How can a binder grip a surface where aromatic side chains, charges of both signs and the bare backbone of glycines lie side by side? That is the problem posed by this site on a DUF1801 domain-containing protein from Undibacterium. The binder is a nanobody, with binding loops CDR1, CDR2 and CDR3. All structures and binding effects here are computed, not measured, and may be mistaken.

Target: MENRVEQFLQDLRLTNAVCYELVQALRQQILSASNSTDETVQEEIKYGGILFAVEQAFCGIFAYANHVSLEFGEGAGLPDQFGVLEGKGKFRRHIKLTTLADIKNKHVMHYIKLAYQGL

Starting nanobody: EVQLVESGGGLVQPGGSLRLSCAASRFPIIKALMYWVRQAPGKGLEWVSEIGGKYGVTKYPDSVKGRFTISRDNAKNTLYLQMNSLRPEDTAVYYCAAAARDGYFEDDSNAKTYRGQGTLVTVSS

Predicted complex (target, then binder):
């Protein structure tokens, strides 16, 4: 039985290999957010991307033609120490990634941990 | 029904200070974006501060930054606005407000908003 996340990733690998590698790298960082706890991060395909949740969603990954967006639905409420959160709405913020180096250069794990710990 | 009740307004001289309070009932303020807006006589609403998220991230427009401090007491379910170095142009009705969404990626425009009835602040010599 094929799970919807695996199908999404297989399709992305065939249609956009660069964004596929970014999505997988981000996904592994997000899934590791609960490593020091007894919680398991759940994945769900929604809105054309992958949502990550422990009872409540705390971030999502969306792949576009030339970049990947790491989205924080409550991102306006996260401290933005490094000034990398983008967006102008009341709630949503995102980090735009075009290369694997952006994961470290834009402090992605820092924001993932903040969003997870803010649950 | 959700209620937001402001208090603490009054008459103060330029350079003075006031502290506004907003008691919320029937929803926990930690789950909402809490903010203050004001309406000066004959003008539209102007956003003056907000606080939100578990971390209590605060934001201010340049017109009040450094003079106004928003805070909240989640245990008392109360929002505050400390206003220092008040100027005549700060004269307005001040409203406590809240915005909340049901879904994590719901469109911001679908957020439910709540606003109190306001408290008058007059800054005059």
């Amino acid at each position: 039985m094929e799970n919807r996340v695996e199908q999404f990733l297989q399709d992305l690998r065939l249609t956009n290999a660069v964004c596929y590698e970014l999505v997988q790298a981000l996904r592994q960082q997000i899934l590791s957010a609960s490593n020091s706890t007894d919680e398991t991060v759940q994945e769900e395909i929604k809105y054309g991307g992958i949502l990550f949740a422990v009872e409540q969603a705390f971030c999502g990954i969306f792949a576009y033609a030339n970049h990947v967006s790491l989205e924080f639905g409550e991102g306006a409420g996260l401290p933005d120490q490094f000034g990398v959160l983008e967006g102008k709405g009341k709630f949503r913020r995102h980090i735009k990634l075009t290369t694997l180096a952006d994961i470290k250069n834009k402090h992605v794990m820092h924001y993932i941990k903040l969003a997870y710990q803010g649950l | 029904e959700v209620q937001l009740v402001e208090s603490g307004g009054g008459l103060v001289q330029p350079g003075g200070s006031l502290r506004l309070s907003c008691a919320a009932s029937r929803f926990p303020i930690i789950k909402a974006l809490m903010y203050w807006v004001r309406q000066a006589p004959g003008k539209g609403l102007e956003w003056v501060s907000e606080i939100g998220g578990k971390y209590g991230v605060t934001k201010y427009p340049d017109s009040v930054k450094g003079r106004f401090t928003i805070s909240r007491d989640n245990a008392k379910n109360t929002l505050y606005l400390q206003m220092n170095s008040l100027r005549p142009e700060d004269t307005a009705v001040y409203y406590c407000a809240a915005a909340a969404r049901d879904g994590y990626f719901e469109d911001d425009s679908n957020a439910k908003t709540y606003r109190g009835q306001g408290t008058l602040v007059t800054v005059s010599s």

Numbering is sequential along each chain, not by antibody convention. Each design modifies the incumbent, the best nanobody so far.

Is F to H at position 105 a favourable change? In CDR3, F105 rests against target Y47, L51, C59, G60, E71 and G73, and its backbone hydrogen-bonds to target R92.

Prediction: No, strongly unfavourable. No reliable bound arrangement emerges. Histidine may be too small and polar for this largely hydrophobic patch.

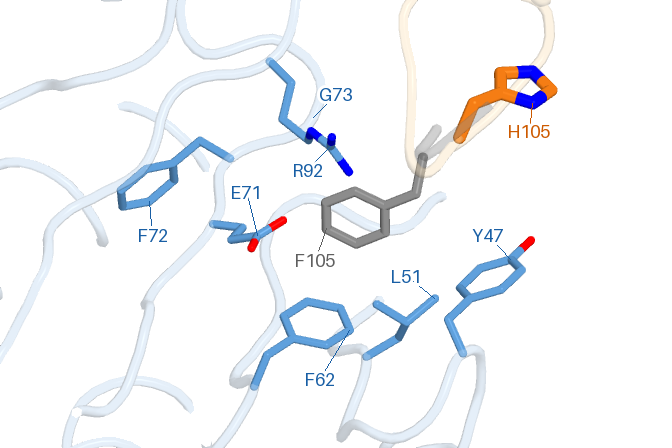
F to H at position 105, with the old side chain gray, the new one orange, and target residues including Y47, L51 and R92 blue. In every panel, a dashed line is a polar contact in that particular model; some don't hold up in repeat predictions, and the text doesn't count them.

Which way does binding move with L to E at position 33? This CDR1 leucine lies against target K90 and F91.

Prediction: Sharply downward. The complex cannot be modelled with confidence. Burying a carboxylate beside target F91 plausibly costs more than attraction to K90 repays.

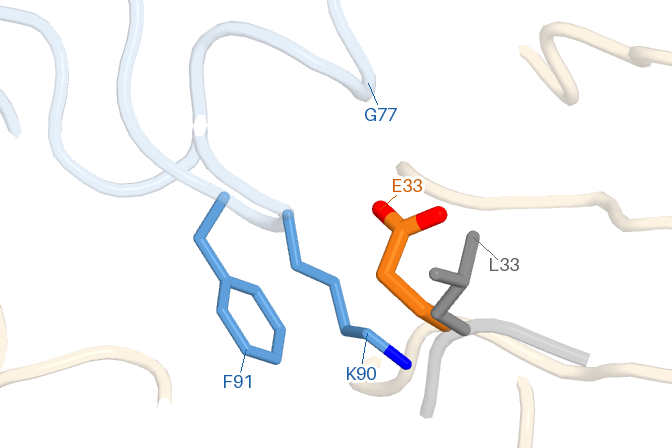
L to E at position 33, near target K90 and F91.

What happens with R to K at position 101? In CDR3, R101 hydrogen-bonds to the target's G73 backbone, forms a salt bridge with E74 and touches F91, but sits near positive R92.

Prediction: Binding probably improves greatly, making this the incumbent. K101 keeps the G73 and F91 contacts, losing both the salt bridge and the close approach to R92. Binder A99 now meets target F91, and binder D108 trades packing against K90 for contact with R92, including a bond to its backbone. Relief of repulsion may outweigh the lost bridge.

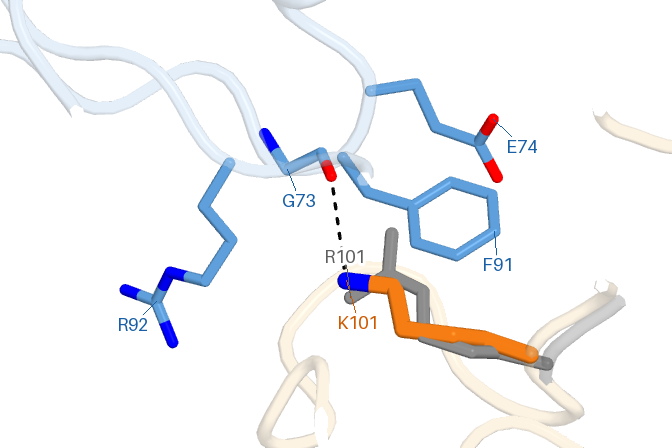
R to K at position 101, near target G73, E74, F91 and R92.

Are K to P at position 54 and Y to P at position 104 favourable together? In CDR2, K54 touches target G118. In CDR3, Y104 covers target A57, F58 and F72 through E74, bonding to the F58 and G73 backbone.

Prediction: Yes, favourable, and both join the incumbent. P54 still touches G118, while P104 keeps only A57 and E74. Proline may stiffen the loops usefully, though neither substitution can be credited alone.

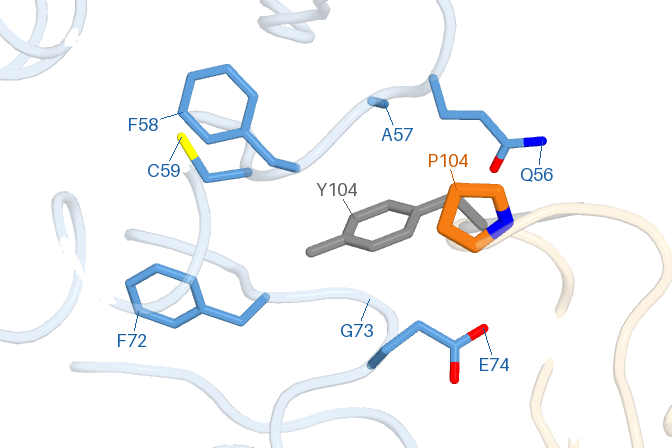
Y to P at position 104, near target A57, F58 and E74.

In which direction do K to W at position 101 and D to Y at position 108 shift binding? Both CDR3 residues touch target F91 and bond to the target backbone, K101 at G73 and D108 at K90, F91 and R92.

Prediction: Steeply downward. No dependable complex is modelled. Two bulky rings may crowd the site and break those bonds, but their effects cannot be separated.

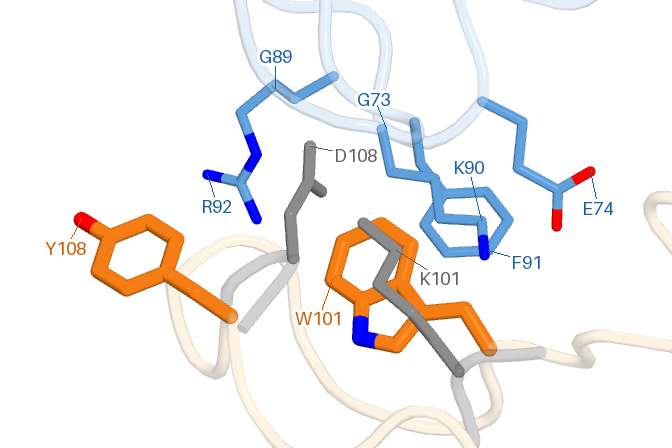
K to W at position 101 and D to Y at position 108, near target G73, K90, F91 and R92.

What happens with G to P at position 52? This CDR2 glycine only grazes target G77.

Prediction: Binding probably deteriorates badly. P52 reaches target A76 and G77, but binder P54 leaves G118 and binder V57 leaves G77 and L78. Proline's constrained backbone probably distorts the loop.

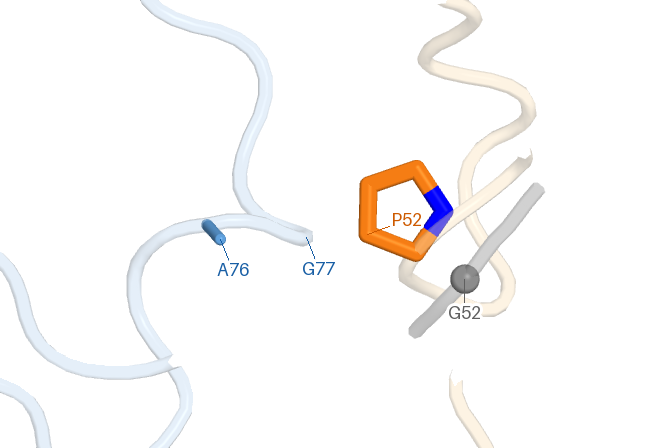
G to P at position 52, near target A76 and G77.

Is P to R at position 54 favourable? The proline sits against target G118.

Prediction: No, unfavourable. R54 touches the same glycine, so the contacts do not explain the decline. The loop may benefit from proline's rigidity here.

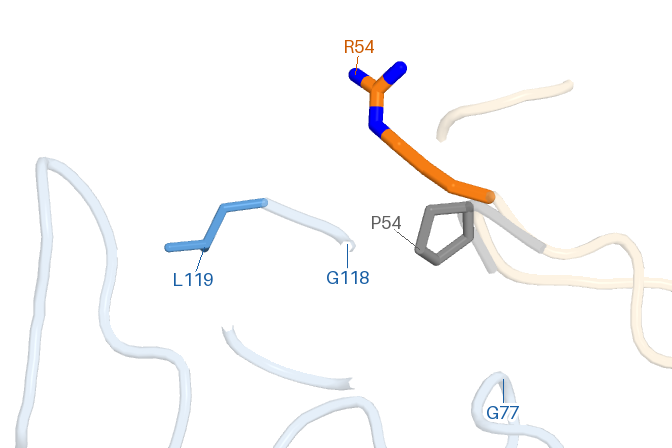
P to R at position 54, near target G77, G118 and L119.

Which way does G to I at position 52 move binding? G52 has only a glancing contact with target G77.

Prediction: Upward, giving a new incumbent. I52 nestles against target A76, G77 and F91, although binder Y55 loses L78. Isoleucine seems to fill a hydrophobic gap without the backbone constraint of proline.

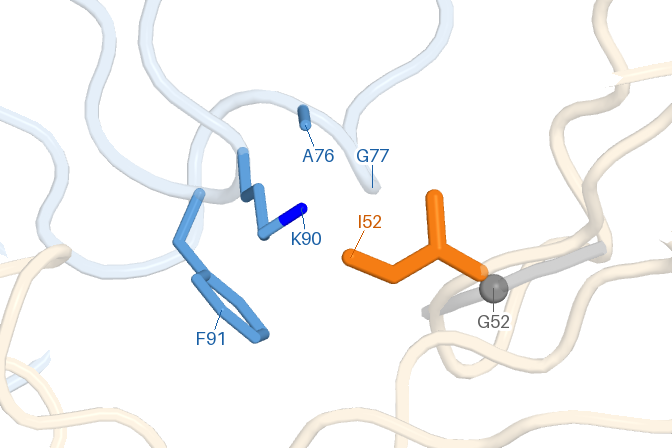
G to I at position 52, near target A76, G77 and F91.

What follows from K to E at position 101? The lysine bonds to the target's G73 backbone and leans on F91.

Prediction: Binding probably deteriorates greatly. E101 keeps F91 but loses the G73 bond and lies near negative target E74. Binder D108 also loses its bond to R92. Repulsion and the missing hydrogen-bond donor are likely causes.

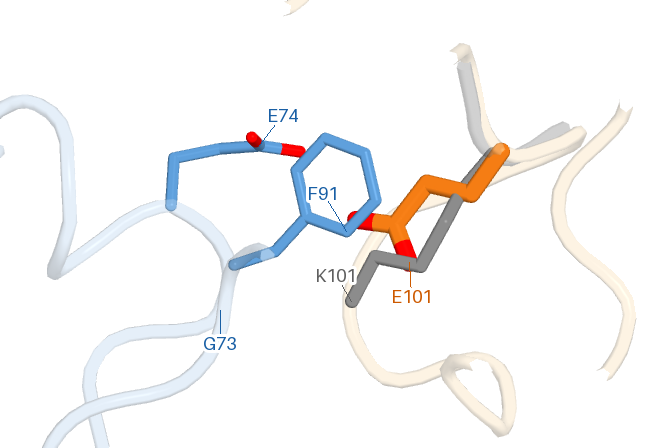
K to E at position 101, near target G73, E74 and F91.

Are A to E at position 100 and P to F at position 104 favourable? In CDR3, A100 just brushes target F91, and P104 touches target A57.

Prediction: No, unfavourable. E100 remains marginal. F104 spreads over target L51, A57, C59 and E71 through G73, while binder F105 loses A57, C59 and F72 and gains F62. The neighbouring rings may compete for one patch, though the glutamate could contribute.

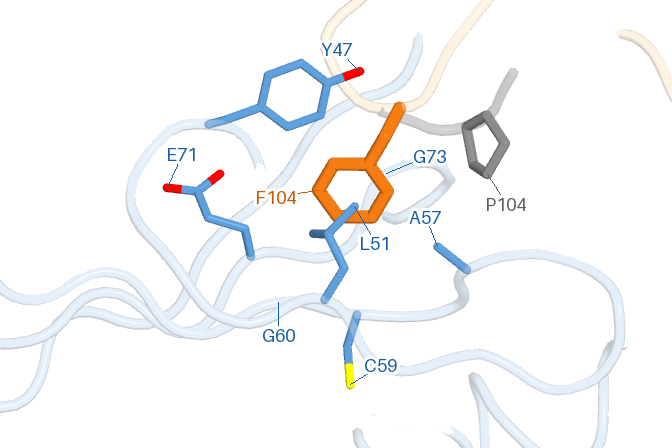
P to F at position 104, near target L51, A57, C59 and E71.

In which direction does P to G at position 104 take binding? The proline's sole partner is target A57.

Prediction: Downward. G104 merely skims target G73 and E74, and binder F105 exchanges packing against R92 for G60. A more flexible loop may position F105 less well.

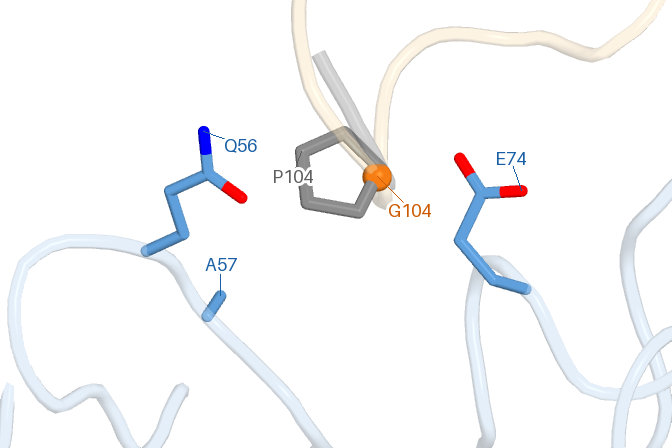
P to G at position 104, near target Q56, A57 and E74.

What happens with L to Y at position 33 and D to G at position 108? L33 touches target K90 and F91, while D108 bonds to the target backbone from K90 to R92.

Prediction: Binding probably deteriorates severely. Y33 retains the leucine's partners, but G108 hardly reaches the target. The lost hydrogen bonds are a plausible cause, although tyrosine may share the blame.

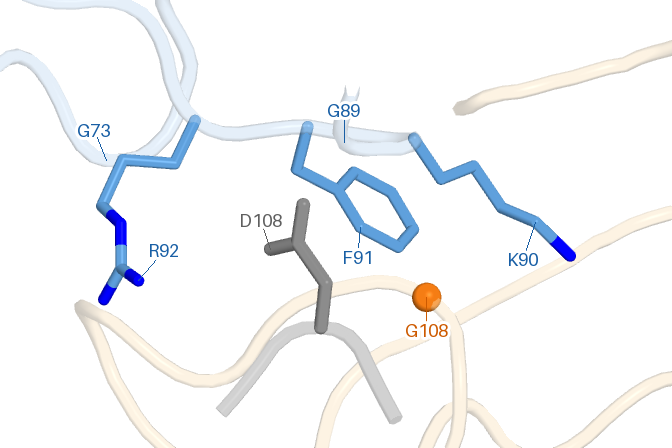
D to G at position 108, near target K90, F91 and R92.

Is A to V at position 111 favourable? This CDR3 alanine abuts target F91.

Prediction: No, unfavourable. V111 still meets F91, but binder K101 loses its G73 bond and approaches positive R92, while binder D108 loses its R92 bond. The extra bulk may nudge these neighbours out of place.

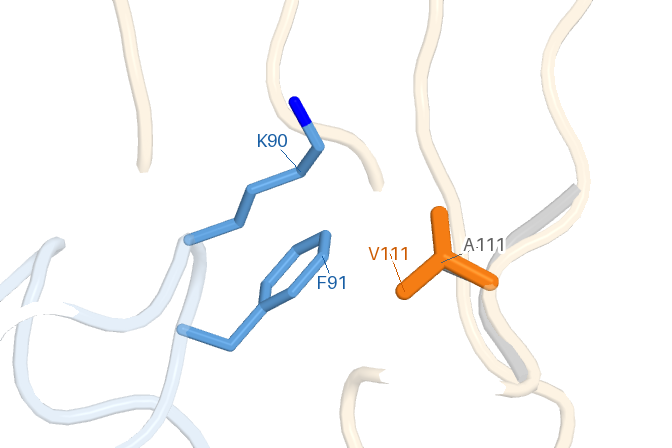
A to V at position 111, near target K90 and F91.

Which way does binding go with A to Q at position 100 and P to F at position 104? A100 scarcely meets target F91, and P104 rests on target A57.

Prediction: Downward. Q100 stays at the margin, while F104 occupies a patch including target L51, A57 and C59, all three lost by binder F105. A second decline, now without added charge at 100, supports competition between the rings without isolating it.

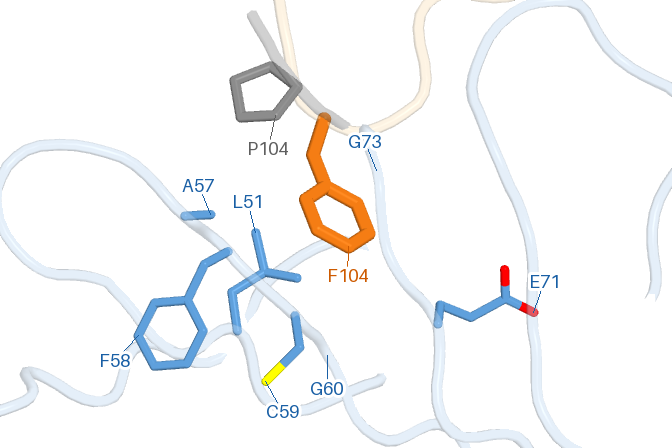
P to F at position 104, near target L51, A57, C59 and G73.

What does K to I at position 101 do? K101 combines contact with target F91 and a bond to the G73 backbone.

Prediction: Binding probably deteriorates. I101 retains only F91, and binder D108 loses its bonds to F91 and R92. Hydrophobic contact alone appears insufficient here.

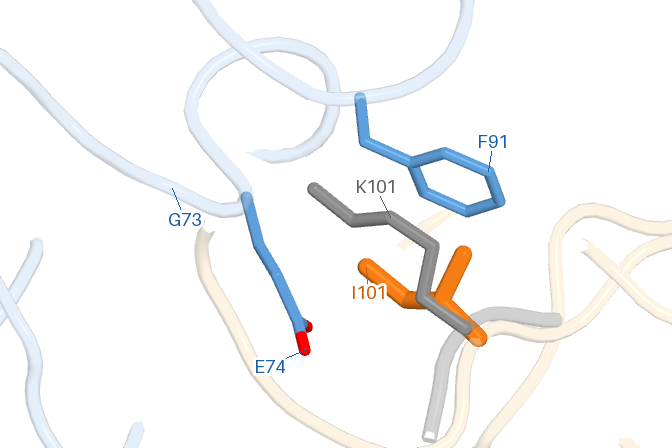
K to I at position 101, near target G73, E74 and F91.

Are K to Q at position 101 and E to Q at position 106 favourable? K101 engages target G73 and F91, while E106, also in CDR3, lightly brushes target Y47 and R92.

Prediction: No, unfavourable. Q101 preserves both lysine contacts and Q106 grazes R92, but binder D108 loses its hold on F91. Lysine's charge near target E74 may matter beyond its hydrogen bond, though either substitution could be responsible.

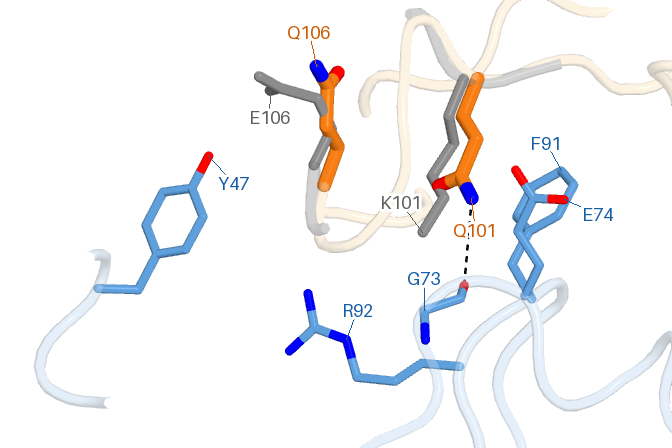
K to Q at position 101 and E to Q at position 106, near target Y47, G73, F91 and R92.

In which direction do A to S at position 99 and A to I at position 100 move binding? In CDR3, A99 lies against target F91, which A100 hardly reaches.

Prediction: No clear directional change, so the incumbent stays. S99 keeps F91 and adds a hydrogen bond to target K90, while I100 has no lasting target contact. The new bond may only replace one to water, or the substitutions may offset each other.

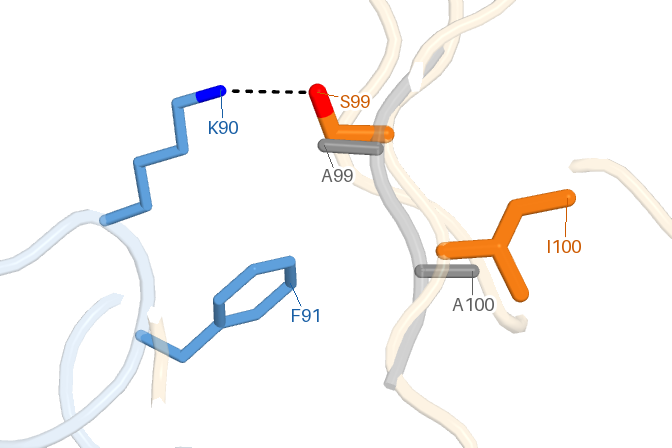
A to S at position 99 and A to I at position 100, near target K90 and F91.

What happens with F to I at position 105? The ring now contacts target Y47, L51, A57, C59, E71 through G73, and R92, which also bonds to the F105 backbone.

Prediction: Binding probably deteriorates sharply. I105 reaches only L51, C59 and G73, and binder E106 takes over Y47 and the R92 bond. A branched aliphatic group apparently cannot cover the patch as a broad ring does.

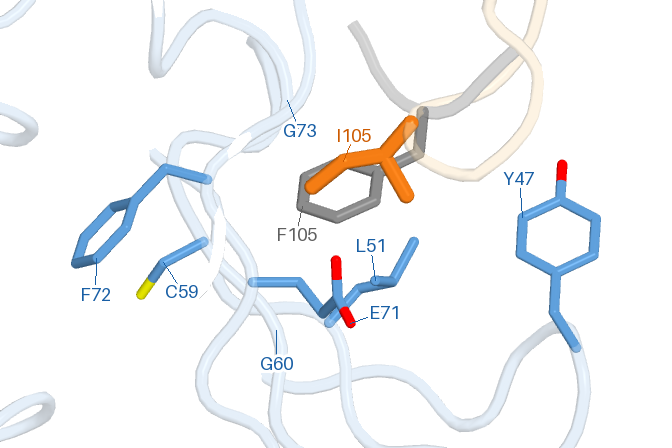
F to I at position 105, near target Y47, L51, C59 and G73.

The best design overall carries G to I at position 52, K to P at position 54, R to K at position 101 and Y to P at position 104. It is predicted to bind far better than the starting nanobody, with a confidently modelled interface.

Final nanobody: EVQLVESGGGLVQPGGSLRLSCAASRFPIIKALMYWVRQAPGKGLEWVSEIIGPYGVTKYPDSVKGRFTISRDNAKNTLYLQMNSLRPEDTAVYYCAAAAKDGPFEDDSNAKTYRGQGTLVTVSS

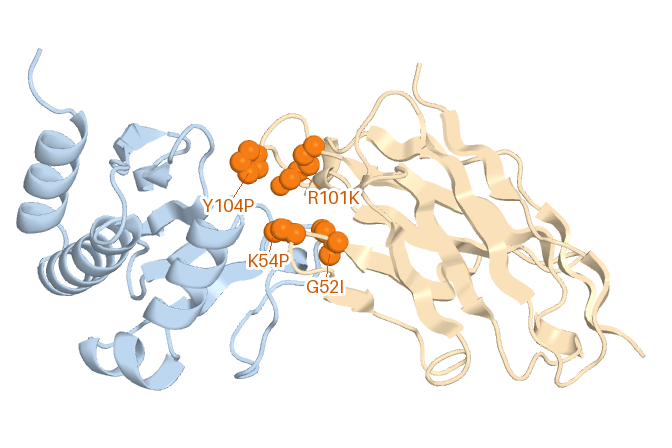
The whole final complex, with the target pale blue, the binder pale orange and the side chains that differ from the start as orange spheres.

What does this target want from a binder? The predictions favour phenylalanine at binder position 105, covering the patch around target Y47, L51 and C59. They favour enclosing target F91 with hydrophobic binder L33 and I52 and small residues at 99 and 111. Lysine at 101 and aspartate at 108 supply hydrogen bonds to the target backbone, at G73 and from K90 to R92 respectively. Prolines suit 54 and 104, perhaps by steadying the loops. Binder Y55 and V57 extend the modelled interface toward target P79, with Y55 also reaching L114 and G118, though no alternatives are tried there.

The predictions discourage negative charge at 33 or 101, proline at 52, valine at 111, histidine or isoleucine at 105, and glycine or, less certainly, phenylalanine at 104. Extra contacts at one position seem to be of little use when they displace the neighbours that already hold the target.